# Fitting an antibody to a bacterial cyclophilin-like domain

Aromatic rings, charged side chains and backbone polar groups lie close together at this site on a bacterial cyclophilin TM1367-like domain-containing protein. An antibody Fv must cover the rings while accommodating their polar neighbors.

Target sequence: MSVREIQIKIKNIIVDAQLNETKTAEAIWQKLPIKSTVKTWGEEIYFSIPVKEELENPVEVVKLGDLGYWPPGEAFCIFFGKTPVSTNSEIKPASAVTIVGKIKGPLDLFKNIFDGEEIIIDKK

Starting Fv: VH: QVQLVQSGAEVKKPGASVKVSCKASGYTFTKHYLHWVRQAPGQGLEWMGWINPNSGETNYAQKFQGRVTMTRDTSISTAYMELSRLRSDDTAVYYCARFLFNPLLSSAYYLDYWGQGTLVTVSS VL: DIQMTQSPSSLSASVGDRVTITCRASQSIRRAVNWYQQKPGKAPKLLIYAASSLQSGVPSRFSGSGSGTDFTLTISSLQPEDFATYYCQQLYVSPATFGQGTKVEIK

The two are predicted to dock like this:
Amino acid sequence: MSVREIQIKIKNIIVDAQLNETKTAEAIWQKLPIKSTVKTWGEEIYFSIPVKEELENPVEVVKLGDLGYWPPGEAFCIFFGKTPVSTNSEIKPASAVTIVGKIKGPLDLFKNIFDGEEIIIDKK
Amino acid sequence: QVQLVQSGAEVKKPGASVKVSCKASGYTFTKHYLHWVRQAPGQGLEWMGWINPNSGETNYAQKFQGRVTMTRDTSISTAYMELSRLRSDDTAVYYCARFLFNPLLSSAYYLDYWGQGTLVTVSS
Amino acid sequence: DIQMTQSPSSLSASVGDRVTITCRASQSIRRAVNWYQQKPGKAPKLLIYAASSLQSGVPSRFSGSGSGTDFTLTISSLQPEDFATYYCQQLYVSPATFGQGTKVEIK
């Protein structure tokens, strides 16, 4: 089974990640490489991508290191901690997302990323 | 023209409960979380928790867990905060405040409109 | 939980003075700090959001700066209506937390 490994590049940081087998993850894979500009929201970063998909198996609670697709912003999301609407026990996005993969590296690297920084995701 | 109008001052005895209302107007009630913040006489601001008016989901500060209940009635655009087993150190002004966040336009998030406050005095 | 520490707790100043209030977060919150003004008997009023962005209707003598853990609110030329208590706040992650407040009094 072929695993869809990607790299996420921002500033001088490179982090490995893996896309899953959702239709949304497939659509993202077919558009790589993707270059965009980051927005931040608590311990989440997100950025628009050239992918338009409806929610697929939507979730309103995510896990640490999840990659999400958020249809309202046509956005790729990286969850590396709690957001402003998270509870004490659960990491929550602003609204429902499709889980499209996971980070395969240290999450602390994202803590110093600011709004407006360029991000690139590409096949490994 | 956003307004948050709170119920009037209350005097309570130790052991009682109080329920403060916050009526919203000038915006779509269900699209913004409401936060509750209190301020004891001569003291700073203390966050109590939030409610999502759309779903009814809440998140409480640990200090108030088990004593506070936040609810809403979407048909009258009104949020409620109930604090039980009152003690003299619960004497404070209680505020509701609107959480502003629009991730399509900005990653900024803050409490932009506040109710006028409700004084709750707990004395024997 | 993220602790927000303000300094000083109070200060005395004259009309026309430049006033600086600092706020330190116990961990990085990038630029996610808000500043509020509160006058006696009134609800807090938002002045600055996202460390440096001025809320609509707030006079330009107010400014904010900082990122990471260290933040500053500055009033470039203090006016009579600016005598109030100022709070920094984070909403970066739950629970939301406020600084202890800084009371600005007339000298």
């Amino acid at each position: 089974m072929s695993v869809r490994e990607i790299q996420i590049k921002i500033k001088n940081i490179i982090v490995d990640a893996q896309l899953n087998e959702t239709k949304t993850a497939e659509a993202i894979w077919q558009k790589l490489p993707i270059k965009s500009t980051v927005k931040t929201w608590g311990e989440e970063i997100y950025f628009s991508i050239p992918v338009k998909e409806e929610l697929e198996n939507p979730v309103e609670v995510v896990k640490l290191g999840d990659l999400g697709y958020w249809p309202p912003g046509e956005a790729f999301c990286i969850f590396f901690g709690k957001t402003p609407v998270s509870t004490n026990s659960e990491i929550k996005p602003a609204s429902a997302v499709t889980i499209v993969g996971k980070i395969k590296g240290p999450l602390d690297l994202f803590k110093n990323i600011f709004d407006g920084e360029e991000i690139i995701i590409d096949k490994k | 023209q956003v307004q948050l109008v709170q119920s009037g001052a209350e005097v309570k005895k130790p052991g009682a409960s109080v329920k403060v209302s916050c009526k919203a107007s000038g915006y779509t009630f269900t699209k913004h979380y409401l936060h509750w913040v209190r301020q004891a006489p001569g003291q700073g601001l203390e966050w109590m928790g939030w409610i999502n008016p759309n779903s009814g989901e809440t998140n409480y500060a640990q200090k108030f867990q088990g004593r506070v209940t936040m609810t809403r009635d979407t048909s009258i655009s009104t949020a409620y905060m109930e604090l039980s087993r009152l003690r003299s150190d619960d004497t404070a002004v209680y505020y509701c405040a609107r959480f502003l966040f629009n991730p399509l336009l900005s990653s900024a998030y803050y409490l932009d409109y506040w109710g006028q406050g409700t004084l709750v005095t707990v004395s024997s | 939980d993220i602790q927000m520490t303000q300094s000083p707790s109070s200060l005395s100043a004259s009309v026309g003075d430049r006033v600086t209030i600092t706020c330190r977060a116990s961990q990085s919150i990038r630029r996610a700090v808000n500043w509020y003004q509160q006058k006696p008997g009134k609800a807090p009023k938002l002045l600055i959001y996202a460390a440096s962005s001025l809320q609509s209707g707030v006079p330009s003598r107010f400014s904010g700066s900082g990122s990471g853990t260290d933040f500053t609110l500055t009033i470039s030329s203090l006016q009579p209506e600016d005598f109030a208590t100022y709070y920094c706040q984070q909403l970066y992650v739950s629970p939301a937390t406020f600084g202890q407040g800084t009371k600005v009094e007339i000298k």

All structures and binding effects here are computational predictions, not experimental observations. Numbering runs sequentially along each chain, and antibody residues are marked heavy or light. Each mutant is built on and compared with the reference, the best design so far.

## Heavy F101L and S106Y

This pair of CDR-H3 swaps is computed to be unfavorable. Heavy L101 still meets target W41, and the new tyrosine reaches target K39, D115 and G116. However, heavy P103 stops packing against target Y46, and heavy L104 leaves target W70 and P72, suggesting a shifted loop.

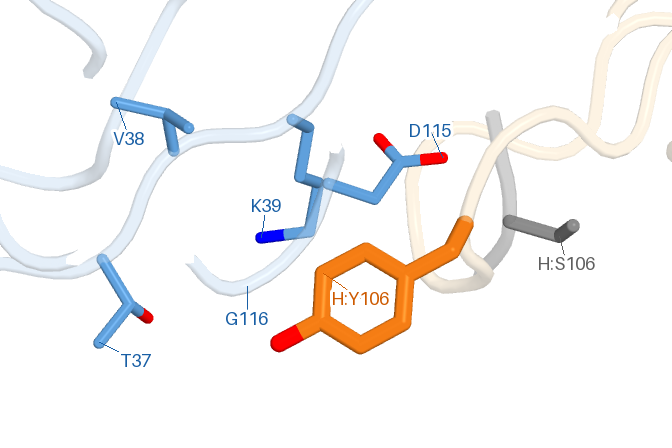
Heavy S106Y near target K39, D115 and G116, with the old side chain gray, the new one orange and target residues blue. Each close-up shows one of several predicted models, with close polar atoms joined by dashes; the text goes by what most predictions agree on, which may be fewer bonds.

## Heavy F99R and S107F

With these CDR-H3 swaps, the modelled interface deteriorates sharply, and no reliable pose emerges. Phenylalanine cannot reproduce the hydrogen bond from heavy S107 to target D115, while arginine brings charge near nonpolar target P84 and V85. Either could be responsible.

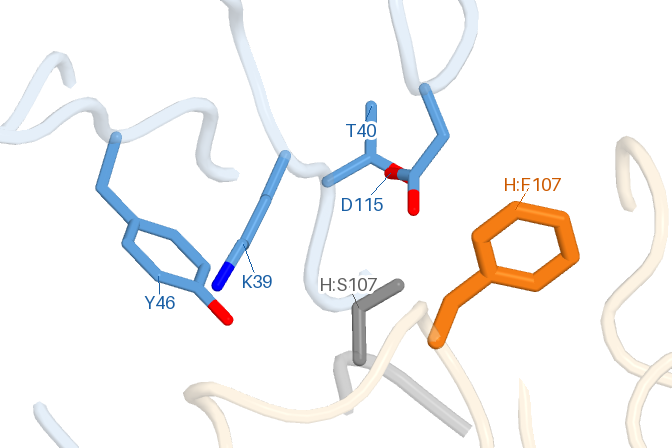
Heavy S107F beside target K39, T40, Y46 and D115.

## Heavy P103V and light Y92L

The mutant underperforms in silico. Valine keeps proline's backbone hydrogen bond to target Y46 but no longer packs against that residue. In CDR-L3, leucine retains tyrosine's contact with target G42 and loses E43. Heavy L104 also releases target W70 and P72.

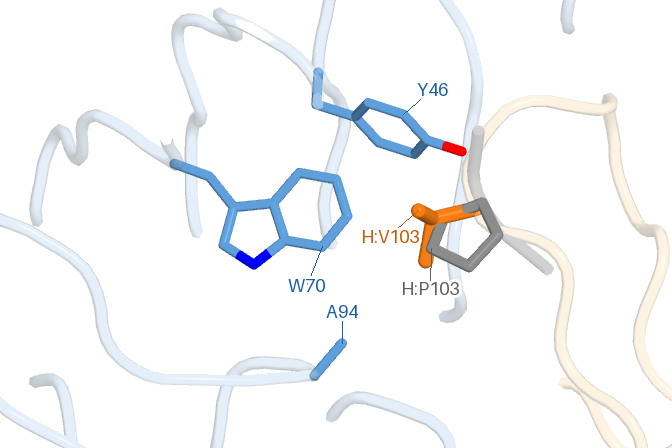
Heavy P103V among target Y46, W70 and A94.

## Heavy L104T and light Y92A

Together, these swaps are predicted to boost binding, and the mutant becomes the reference. Both smaller residues surrender packing: heavy 104 against target W70 and P72, light 92 against target G42 and E43. Elsewhere, heavy F99 gains contact with target W41, heavy S106 meets target D115, and heavy S107 hydrogen-bonds to target T40. Less bulk may let CDR-H3 settle better, though neither swap is tested alone.

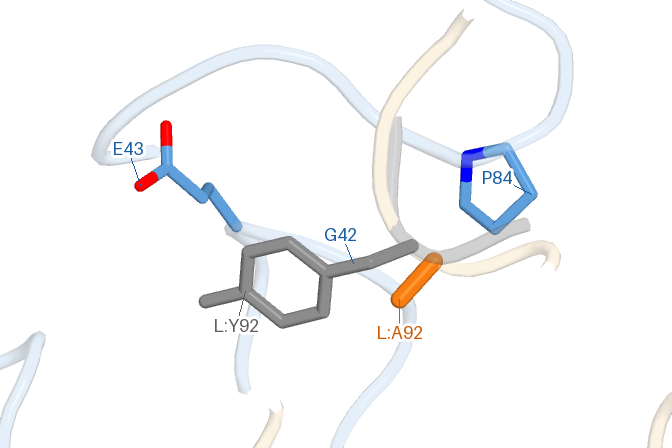
Light Y92A beside target G42, E43 and P84.

## Heavy T104P and light A92Y

This combination is predicted to diminish binding. Proline, like threonine, only grazes the target. The restored tyrosine packs against target G42 and hydrogen-bonds to E43, but heavy S107 loses its bond to target T40 and its backbone bond to D115. Those losses may outweigh the local gain.

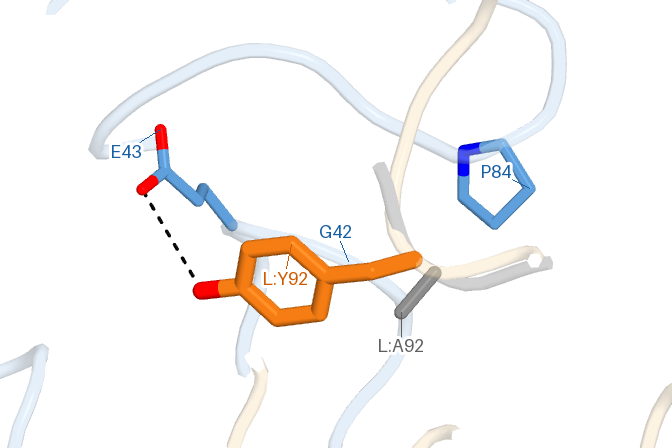
Light A92Y beside target G42, E43 and P84.

## Heavy F99Y and P103G

The mutant performs about equally in silico, so the reference stays. Tyrosine trades packing for a hydrogen bond to target W41. Glycine preserves the backbone bond to target Y46 but sheds proline's packing, while heavy F101 picks up target W70, perhaps compensating. Hydrogen bonds to target T40 and G42 are lost.

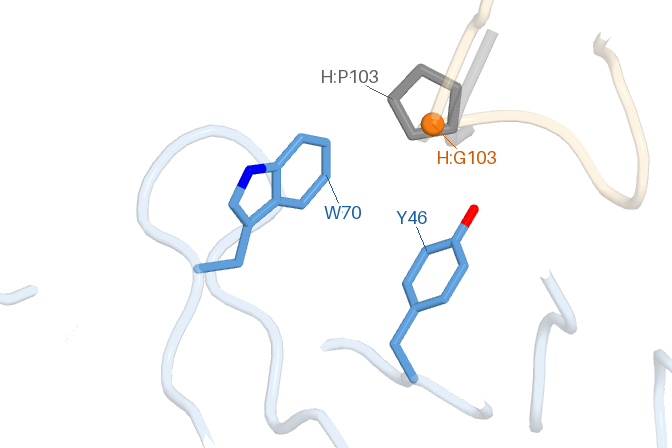
Heavy P103G beside target Y46 and W70.

## Heavy F101Q and light R31M

These swaps are computed to be strongly unfavorable, leaving the pose uncertain. In the reference, heavy F101 nestles against target W41, Y46 and A94, a hydrophobic setting that probably suits glutamine poorly. Methionine also removes a CDR-L1 arginine that contacts target F114 and hydrogen-bonds to the backbone of D115.

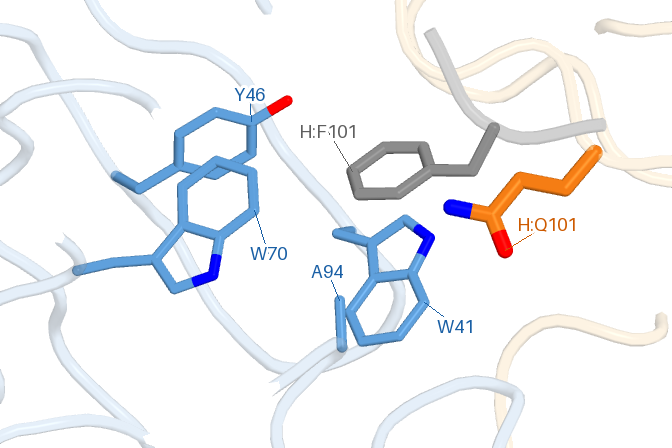
Heavy F101Q among target W41, Y46, W70 and A94.

## Heavy Y33S and S107F

The pair underperforms badly in silico and yields no dependable pose. Serine removes the CDR-H1 ring covering target V85, and phenylalanine removes the hydroxyl bonded to target T40 and D115. Both mutants containing heavy S107F fare poorly, suggesting a need for a small polar residue, although each carries another swap.

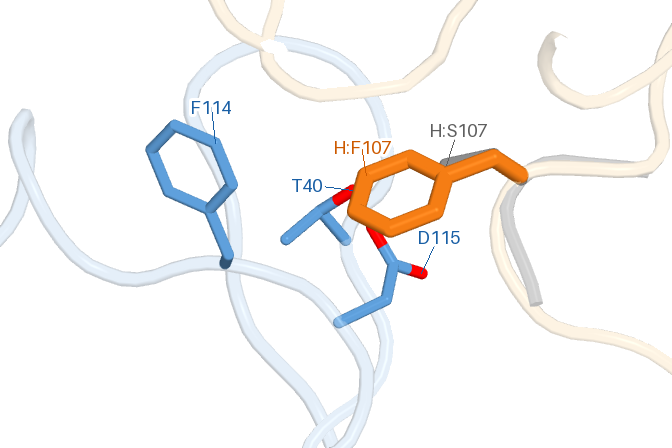
Heavy S107F laid onto the reference's pose, near target T40, F114 and D115.

## Heavy E57D and L105W

Here the modelled interface deteriorates. In CDR-H2, the shorter aspartate keeps the salt bridge to target K92 but loses glutamate's packing against target T87 and K92. Tryptophan finds no stable partner where leucine brushed target K39 and Y46. New backbone bonds to target K39 apparently do not compensate.

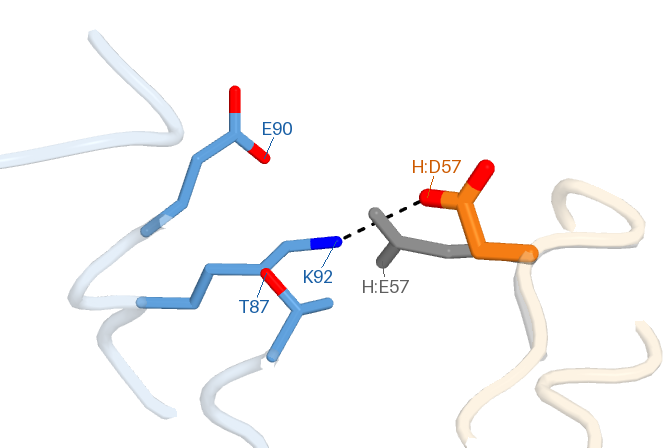
Heavy E57D near target T87, E90 and K92.

## Heavy P103E and T104Y

Changing these neighbors is computed to be unfavorable. Glutamate retains the backbone bond to target Y46 and contact with W70, but loses packing against Y46 and places charge beside aromatic rings. Tyrosine merely skims target K39 and P72, offering little in return.

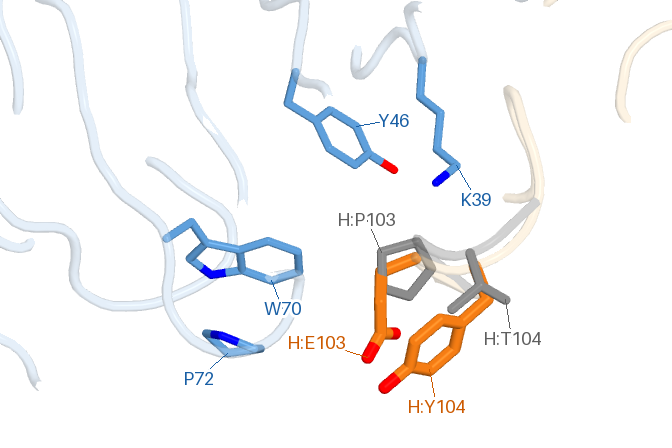
Heavy P103E and T104Y near target K39, Y46, W70 and P72.

## Heavy S106D and light L91F

A steep fall in binding is predicted, with no trustworthy pose. Heavy S106 rests against target D115, so aspartate could introduce repulsion. Light L91, in CDR-L3, scarcely reaches target P84, and a larger ring might crowd its surroundings.

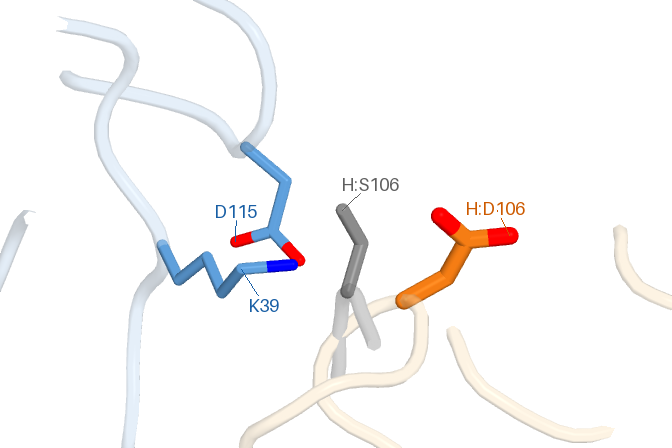
Heavy S106D near target K39 and D115.

## Heavy L105N and Y109W

The modelled interface deteriorates markedly. Asparagine makes no lasting target contact. Tryptophan packs against target T40 and W41 but forfeits tyrosine's contact with target P84 and its hydrogen bond to the G42 backbone. Heavy S107 also loses bonds to target T40 and D115, so the larger ring may disturb this polar network.

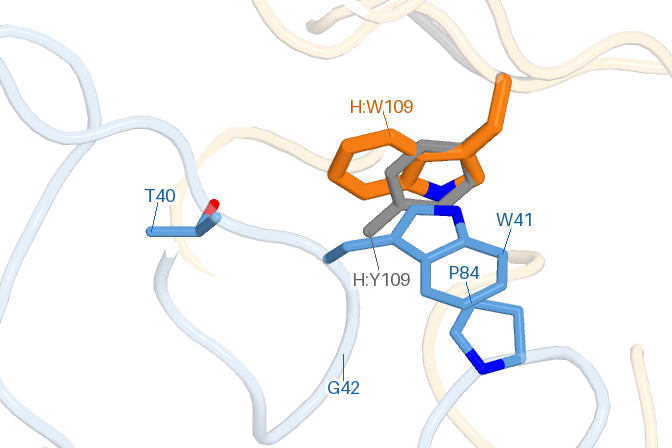
Heavy Y109W among target T40, W41, G42 and P84.

## Heavy T58N and light R31L

This mutant outperforms the reference in silico and replaces it. Asparagine, like threonine, lies only lightly against target T87 from CDR-H2. Leucine gives up arginine's contact with target F114 and its bond to the D115 backbone, packing against D115 instead. These contacts do not explain the gain.

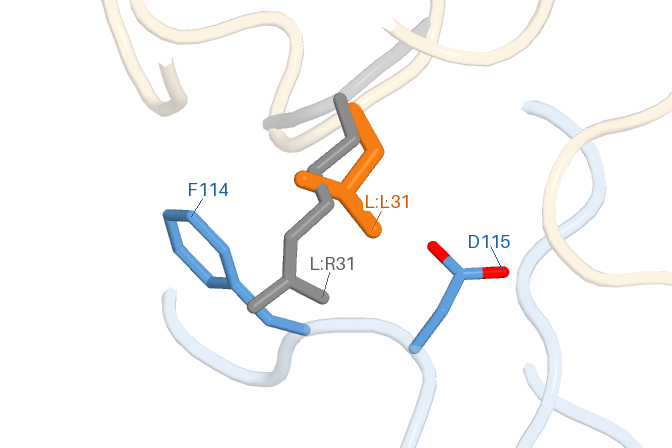
Light R31L beside target F114 and D115.

## Heavy Y33L and light R30Y

These swaps are predicted to diminish binding greatly, and the pose is unresolved. Leucine replaces the ring over target V85. Light R30, in CDR-L1, lies against target T40 and F114 and hydrogen-bonds to the G42 backbone, a reach that rigid tyrosine may not match.

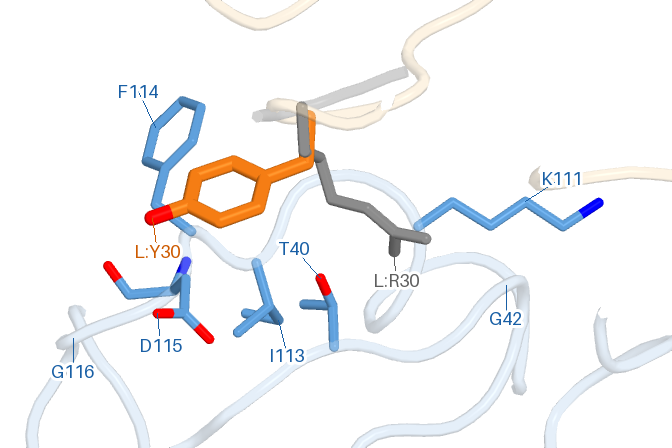
Light R30Y near target T40, G42 and F114.

## Heavy P103N and light R30A

The combination is computed to be highly unfavorable. At heavy 103, the backbone bond moves from target Y46 to K39, and both this residue and heavy F101 stop packing against Y46. Alanine still touches target F114 but loses T40 and the bond to G42. Both chains thus give up likely anchors.

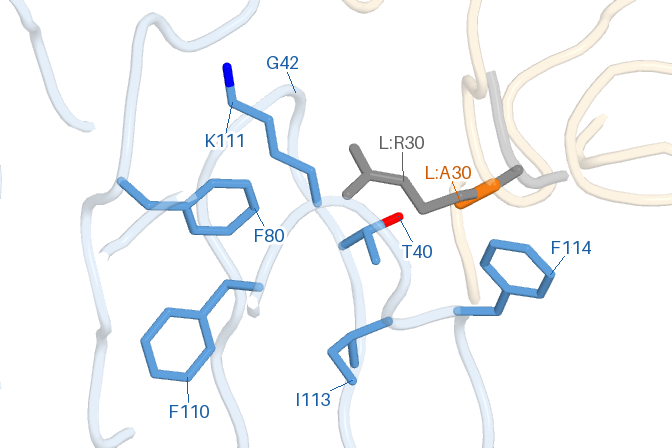
Light R30A near target T40, G42 and F114.

## The resulting design

The best design carries heavy T58N and L104T with light R31L and Y92A. It outperforms the starting Fv in silico, with a confidently modelled interface.

Final Fv: VH: QVQLVQSGAEVKKPGASVKVSCKASGYTFTKHYLHWVRQAPGQGLEWMGWINPNSGENNYAQKFQGRVTMTRDTSISTAYMELSRLRSDDTAVYYCARFLFNPTLSSAYYLDYWGQGTLVTVSS VL: DIQMTQSPSSLSASVGDRVTITCRASQSIRLAVNWYQQKPGKAPKLLIYAASSLQSGVPSRFSGSGSGTDFTLTISSLQPEDFATYYCQQLAVSPATFGQGTKVEIK

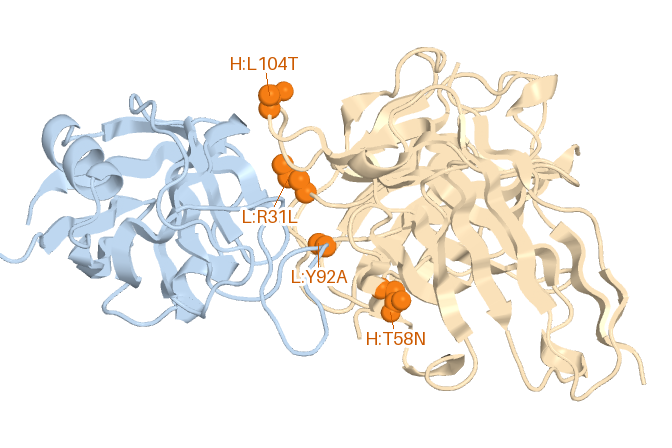
The final complex, with the target pale blue, the antibody pale orange and side chains that differ from the start as orange spheres.

## What this target wants

The predictions favor aromatic residues at heavy 99, 101 and 109 around target W41, with tyrosine at heavy 109 also bonding to the G42 backbone. Heavy 103 supplies a backbone bond to target Y46 and suits proline, though glycine is tolerated alongside heavy F99Y. Heavy Y33 and W50 cover target V85, and heavy E57 pairs with target K92.

Around target T40, G42 and D115, the models prefer small, neutral serines at heavy 106 and 107 and a long hydrogen-bond donor, arginine, at light 30. Modest side chains at heavy 104 and light 92 fare well together.

Because swaps come in pairs, individual preferences remain inferences. The predictions argue against extra bulk at heavy 105 to 107, negative charge beside target D115, and new contacts bought at the expense of the hydrogen bonds around target T40 and G42.